User: What surface does this nanobody cover on its target, a DUF982 domain-containing protein from Mesorhizobium?

Target sequence: MDKLQFTVPVRIKADPTAHVSEIYDVDDALTFLQNWETGRLGPVYQTAMSSCFAAKVNEVTAEQARNDFLNFAQVAGILAKDDAPSTVPEGENGLKPVPK

Starting nanobody: QVQLQESGGGLVQPGGSLRLSCAASGSLSSLDIVGWYRQAPGKQRELVAAIFIVGGALYADSVKGRFTISRDNAKNTVYLQMNSLKPEDTAVYYCTAIDLKLSPVYWGQGTQVTVSS

The two are predicted to dock like this:
Amino acid sequence: MDKLQFTVPVRIKADPTAHVSEIYDVDDALTFLQNWETGRLGPVYQTAMSSCFAAKVNEVTAEQARNDFLNFAQVAGILAKDDAPSTVPEGENGLKPVPK
Amino acid sequence: QVQLQESGGGLVQPGGSLRLSCAASGSLSSLDIVGWYRQAPGKQRELVAAIFIVGGALYADSVKGRFTISRDNAKNTVYLQMNSLKPEDTAVYYCTAIDLKLSPVYWGQGTQVTVSS
């Protein structure tokens, strides 16, 4: 089992003009946090970085890292609404989410 | 490919100081996160401190105010300054680093720190 993968992705809209992005695992979360420029000194950002780093080195679970990243996304105001369109994994034109 | 080499461990009295060094074989600026973990006998590894290429550092609560992590890009080295050492700081200290550009996590071999009378 991939211990770094999130069971439920975190859905992000990084700016008002962006499509929704999905953060699937700890590596995606670290990459996002690495590129996040606002509020890096804030305790919620630093907690998310700490948890994701700890998960990467197998010191905490991916679930704990996801929870701290989710809290960061809430505080940063970048959580996407549930009905916002996905940007990549589901595709749009010609490919839509299809139940099995 | 990056190799990490720790140095600076040893035996020190309580209240003393040590500075650990972690030298990287490649450019330190290619490592997004560099940190220190420690493992005492019979315990799980725990985060001590980490420094981020984007700026900022974090510390375990047990070492805040006593330990300082820093980096010297010219020497490709990350330092852990450890002050006011206590017996509970006794552990093997490991340098670890992450390159988020599809590289695995890097680990050093460890350096022993012993705080005893």

Advisor: It covers a mostly helical face. Target Phe53 lies against binder Ile33, Tyr37, Leu47, Ala50, Thr96 and Ile98, and target Leu30, Met49 and Val57 extend this nonpolar patch. Among the polar target residues, Gln34 hydrogen-bonds to binder Asp32, and Glu59 forms a salt bridge with binder Arg45. Numbering runs sequentially along each chain, without an antibody scheme. All structures and outcomes here are computed, and none has experimental support.

User: With the starting design as the reference, what do the binder swaps Phe52Trp and Ile98Leu do?

Advisor: Predicted binding stays about the same, so neither is kept. In CDR2, Phe52 touches target Met49, while the larger tryptophan also reaches Leu30, Leu33 and Gln34. In CDR3, leucine meets target Phe53 and Lys56 just as isoleucine does. The wider contact brings no net benefit in this pairing.

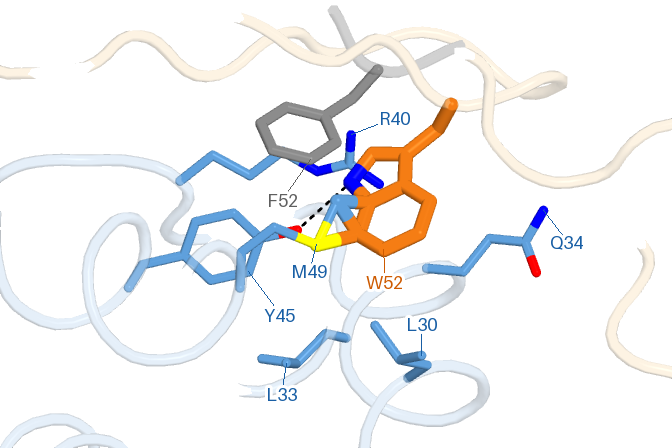
Phe52Trp is shown with the old side chain in gray, the new one in orange, and target residues including Leu30, Leu33, Gln34 and Met49 in blue. Only one of the repeated predictions is pictured each time, with dashes for its possible hydrogen bonds; the text goes by what most predictions agree on, which may be fewer bonds.

User: What about Ile53Trp?

Advisor: The modelled interaction is essentially unchanged, and the reference stands. This CDR2 position only grazes target Gln34 with either side chain, so the large ring seems to find little to rest against.

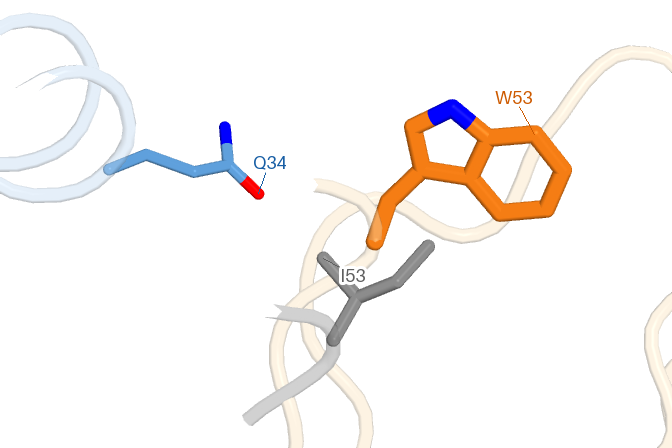
Ile53Trp is shown beside target Gln34.

User: How do Val54Leu and Thr96Trp fare together?

Advisor: They are predicted to impair binding and are dropped. In the reference, Val54 in CDR2 rests on target Gln34, and Thr96 in CDR3 on target Phe53. The new design cannot be placed reliably, so its contacts are unknown. Tryptophan may crowd the target's ring, but either swap could be responsible.

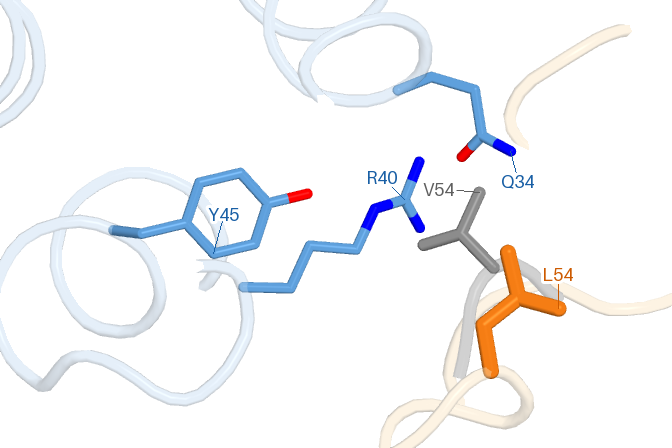
Val54Leu is shown with target Gln34, Arg40 and Tyr45.

User: And Asp32Ser with Val54Asn?

Advisor: The modelled interaction gets stronger, making this the reference. Ser32 in CDR1 keeps aspartate's hydrogen bond to target Gln34 but not its packing. Asn54 still lies against Gln34, adds a hydrogen bond to its backbone and reaches target Thr38. An amide can bond where valine cannot, which may help, though the swaps are not separated. Elsewhere, binder Phe52 gains target Tyr45, while binder Leu102 meets target Asp27 and takes over target Leu30 from binder Leu100.

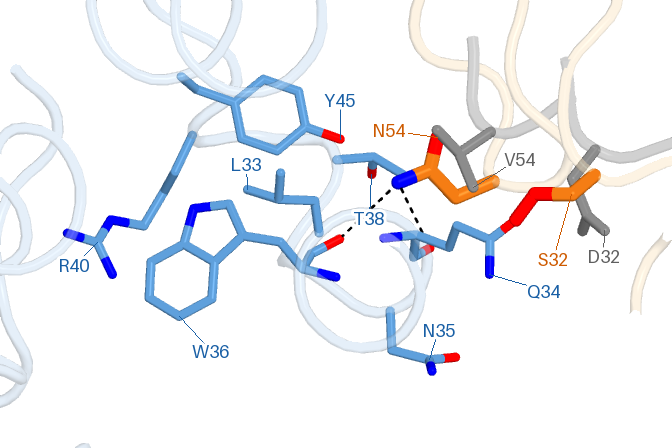
Val54Asn and Asp32Ser are shown with target residues including Gln34, Thr38 and Arg40.

User: What happens with Leu102Lys?

Advisor: It is a poorer predicted binder, so leucine stays. Leu102 in CDR3 lies against target Asp27, Leu30 and Thr31, and its backbone hydrogen-bonds to target Lys56. Lysine holds no lasting contact, suggesting that a flexible, charged chain cannot replace this packing. Other contacts shift too: binder Ser32 loses its bond to target Gln34, while binder Lys64 gains one to target Gln46.

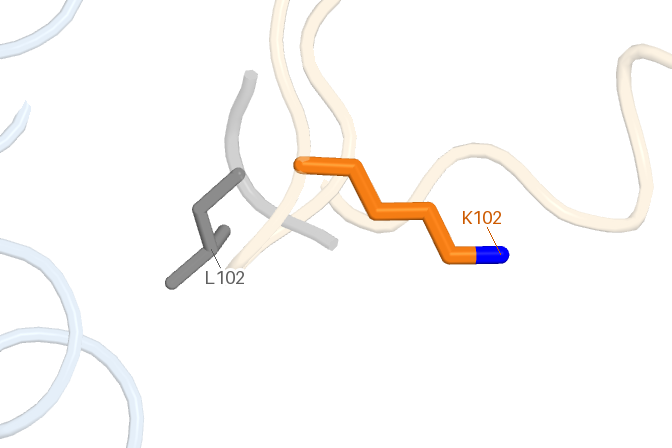
Leu102Lys is shown with the old binder laid onto the new pose and no target residue close enough to draw.

User: What do Gly35Lys and Thr96Ala do?

Advisor: They are predicted to destabilize the complex greatly, and both are discarded. Gly35 in CDR1 just brushes target Phe53, which binder Thr96 also contacts. No dependable arrangement emerges after the swaps. Lysine may force bulk and charge against the ring, and alanine may remove support from it.

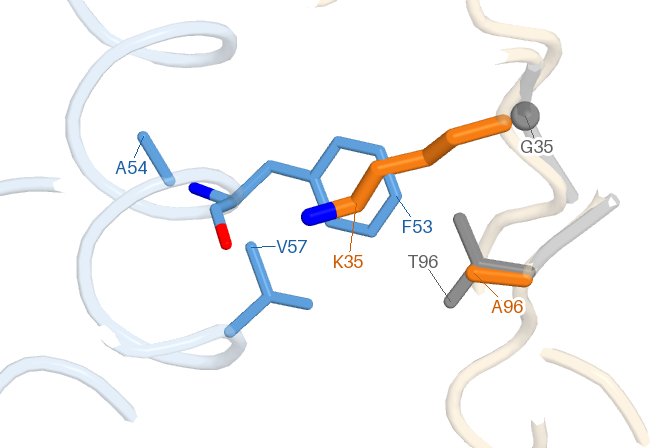
Gly35Lys and Thr96Ala are laid onto the earlier design's pose, with target Phe53, Ala54 and Val57.

User: What about Thr96Arg alone?

Advisor: The modelled interaction gets much weaker, so threonine remains. Its contact with target Phe53 gives way to a complex too uncertain to describe. This single swap ties the loss to position 96, where a long, charged side chain probably fits badly beside the aromatic ring.

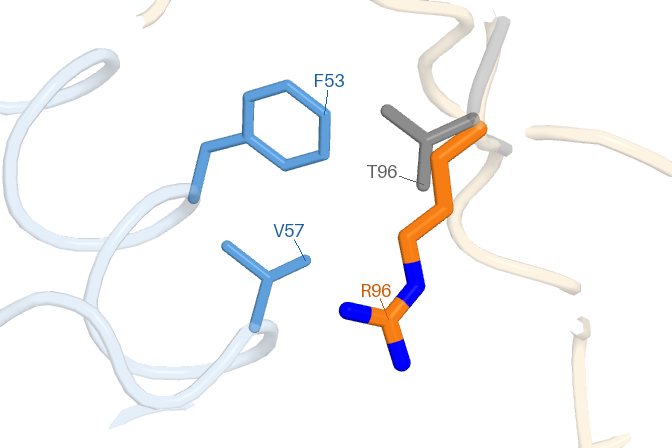
Thr96Arg is laid onto the earlier design's pose, with target Phe53 and Val57.

User: How does a design with Ile33Phe and Leu58Tyr compare?

Advisor: It is a poorer predicted binder and is set aside. Phe33 in CDR1 keeps isoleucine's contacts with target Met49 and Phe53. Tyr58 in CDR2 keeps leucine's contacts with target Gln46 and Ser50 but loses Met49. Binder Ser103 gains hydrogen bonds to target Asp27 and Lys56, yet binder Ala50 leaves target Phe53, and binder Leu102 leaves target Asp27 and Leu30. One or both rings may shift how the nanobody sits.

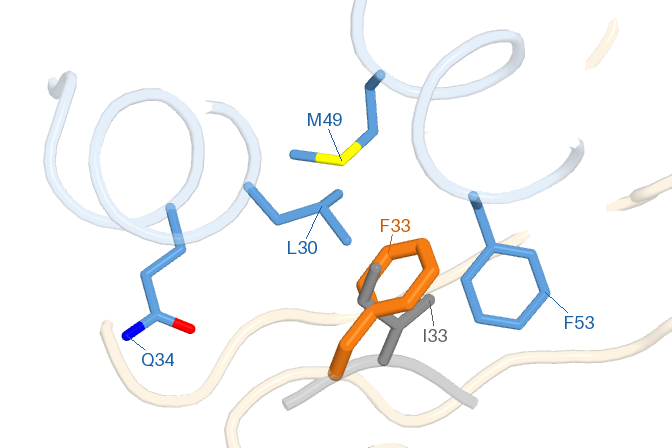
Ile33Phe is shown with target Leu30, Gln34, Met49 and Phe53.

User: And Ser32Asp with Pro104Ala?

Advisor: This pair is predicted to improve binding and joins the reference. The restored Asp32 touches target Gln34 without serine's hydrogen bond, and position 104 in CDR3 has no persistent target contact before or after. Binder Ile33 and Leu100 gain target Leu30, and binder Ile98 gains target Val57. Meanwhile, binder Ile33, Phe52 and Leu102 lose target Met49, Tyr45 and Asp27, respectively. Removing proline might let the loop settle differently, but the swapped residues' contacts do not explain the gain.

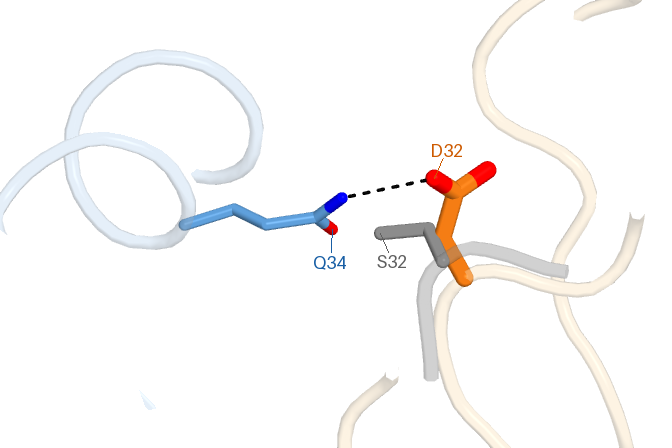
Ser32Asp is shown beside target Gln34.

User: What does Ile98Val do?

Advisor: It is predicted to stabilize the complex and is carried forward. Valine, shorter by one carbon, keeps target Phe53 and Lys56 and gives up Val57. A lost contact does not itself explain an improvement, but the smaller branched side chain may fit more comfortably.

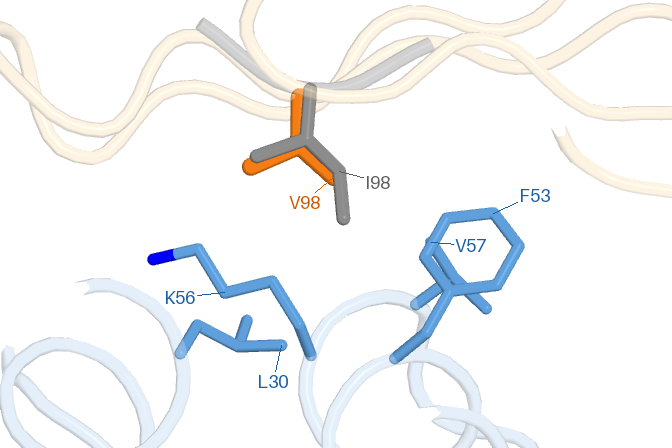
Ile98Val is shown with target Leu30, Phe53, Lys56 and Val57.

User: What about Ile33Trp and Leu58Phe?

Advisor: The modelled interaction becomes far weaker, leaving the reference as it is. Trp33 keeps target Phe53 but loses Leu30, and Phe58 keeps target Ser50 but loses Gln46 and Met49. Binder Phe52 now touches target Phe53, but binder Tyr37, Leu47 and Ala50 all come away from it. Aromatic bulk at these positions again seems to disturb the surrounding fit.

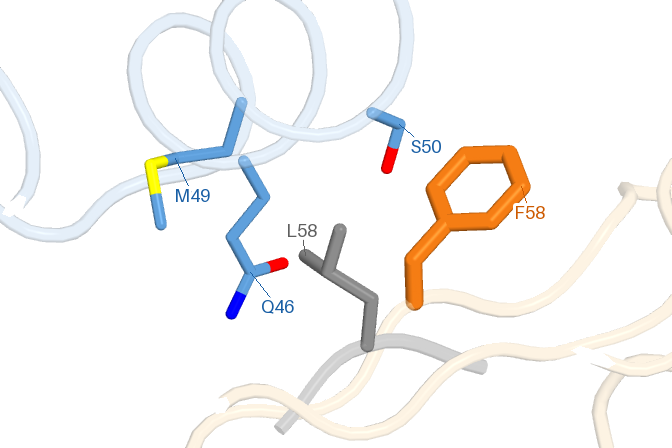
Leu58Phe is shown with target Gln46, Met49 and Ser50.

User: How do Gly35Ser and Asn54Gln turn out?

Advisor: They give a much poorer predicted binder, and neither is retained. The reference has Gly35 skimming target Phe53 and Asn54 bonding to the backbone of target Gln34, whereas this design has no trustworthy placement. Position 35 may lack room for a side chain, or the longer amide may miss the backbone.

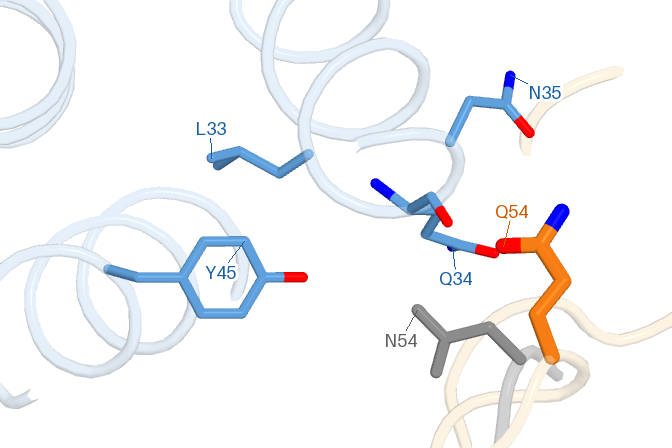
Asn54Gln is laid onto the earlier design's pose, with target Leu33, Gln34, Asn35 and Tyr45.

User: And Ile33Ser with Ala57Arg?

Advisor: These are predicted to impair binding, so the reference holds. Ser33 still touches target Phe53 but no longer reaches Leu30. In CDR2, Ala57 lightly touches target Gln46, while arginine finds no stable partner. Binder Ala50 also loses target Phe53, although binder Phe52, Asn54 and Thr96 gain target Phe53, Gln34 and Val57, respectively. Reduced nonpolar surface at position 33 is one plausible cause.

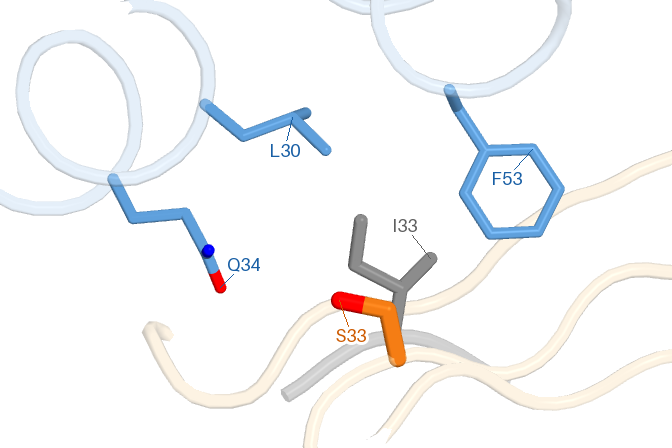
Ile33Ser is shown with target Leu30, Gln34 and Phe53.

User: What comes of Ile53Lys and Val98Leu?

Advisor: They are predicted to destabilize the complex severely and are not adopted. Lys53, like isoleucine, hardly meets target Gln34, and Leu98, like valine, contacts target Phe53 and Lys56. Binder Leu47 even gains target Ser50. These contacts do not account for the loss.

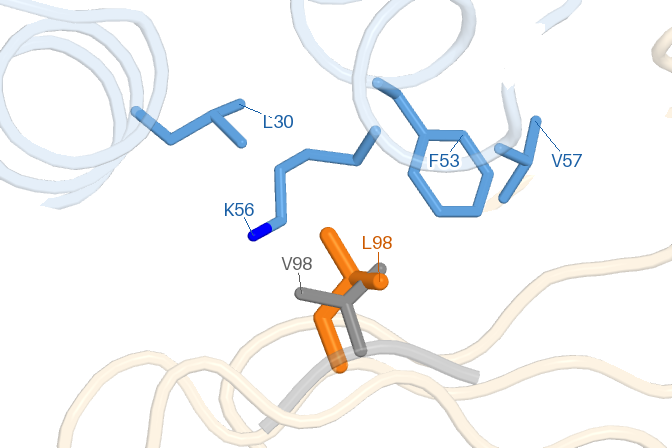
Val98Leu is shown with target Leu30, Phe53, Lys56 and Val57.

User: What about Ile33Arg and Phe52Gln?

Advisor: The modelled interaction gets much weaker, and both are dropped. In the reference, Ile33 covers target Leu30 and Phe53, and Phe52 covers target Met49. The new design has no reliable bound geometry. Charged and polar replacements probably suit this greasy patch poorly, though their separate effects are unknown.

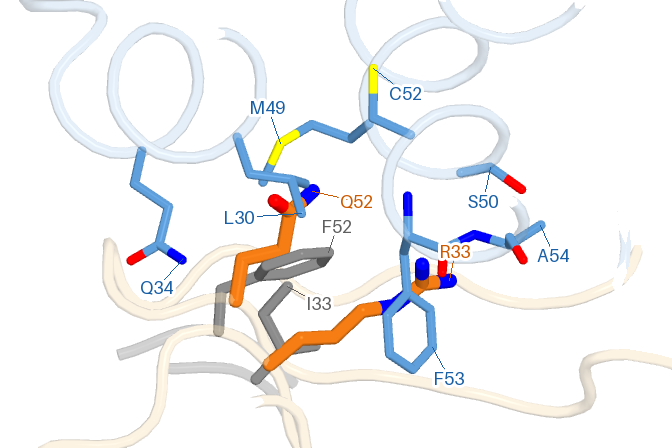
Ile33Arg and Phe52Gln are laid onto the earlier design's pose, with target residues including Leu30, Met49 and Phe53.

User: How do Gly56Val and Ala57Ile fare?

Advisor: They make a better predicted binder, which becomes the reference. Gly56 in CDR2 has no consistent target contact, whereas valine rests against target Arg40, Tyr45 and Met49. Ile57, like alanine, only brushes target Gln46. Binder Asn54 gains packing and a backbone hydrogen bond with target Arg40, and binder Asp32 bonds to target Gln34 again. Valine filling unused space is a plausible reason, but neither swap is tried alone.

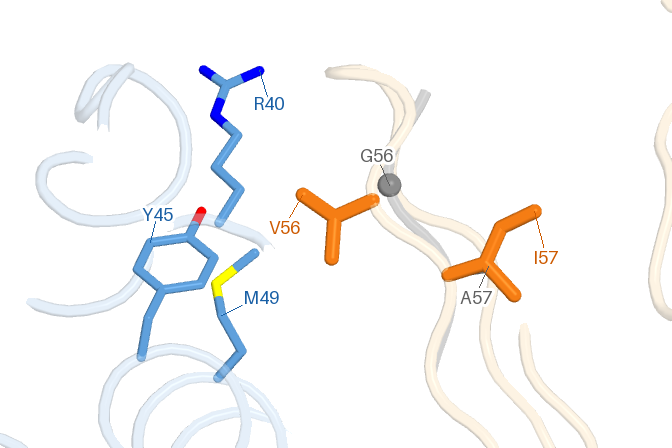
Gly56Val and Ala57Ile are shown with target Arg40, Tyr45 and Met49.

User: Which design is best overall?

Advisor: The current reference, a far better predicted binder than the start. It carries Val54Asn, Gly56Val, Ala57Ile, Ile98Val and Pro104Ala, with position 32 back at aspartate, and its interface is modelled with confidence.

Final nanobody: QVQLQESGGGLVQPGGSLRLSCAASGSLSSLDIVGWYRQAPGKQRELVAAIFINGVILYADSVKGRFTISRDNAKNTVYLQMNSLKPEDTAVYYCTAVDLKLSAVYWGQGTQVTVSS

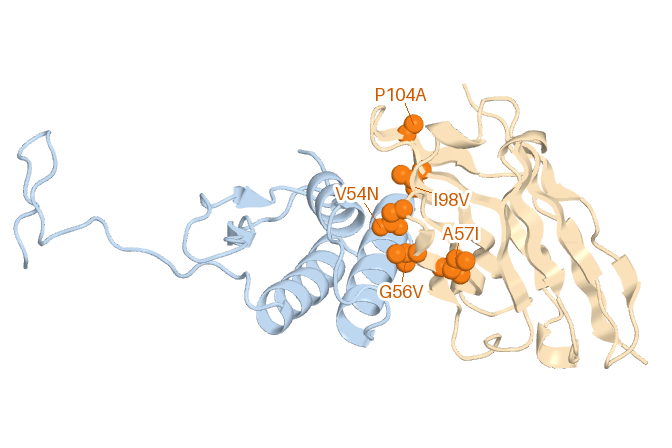
The whole final complex is shown with the target in pale blue, the binder in pale orange and the side chains that differ from the start as orange spheres.

User: What does this target want from a binder?

Advisor: The predictions favor a snug, largely nonpolar surround for target Phe53, built from binder Ile33, Tyr37, Leu47, Ala50, Thr96 and Val98. Single swaps support valine over isoleucine at 98, threonine over arginine at 96, and leucine over lysine at 102. Nearby, hydrophobic binder Phe52, Val56 and Leu58 cover target Met49, while binder Val105 and Trp107 cover target Val57.

Around this patch, the favored design supplies polar partners: binder Asp32 and Asn54 for target Gln34, binder Ser103 for target Asp27 and Lys56, and binder Arg45 for target Glu59.

The predictions disfavor bulk or charge near target Phe53. Designs that replace binder Ile33, Gly35 or Thr96, or put an aromatic ring at 58, are all poorer predicted binders. Most of that evidence comes from paired swaps, so it argues for preserving the close fit as a whole more firmly than for any one residue.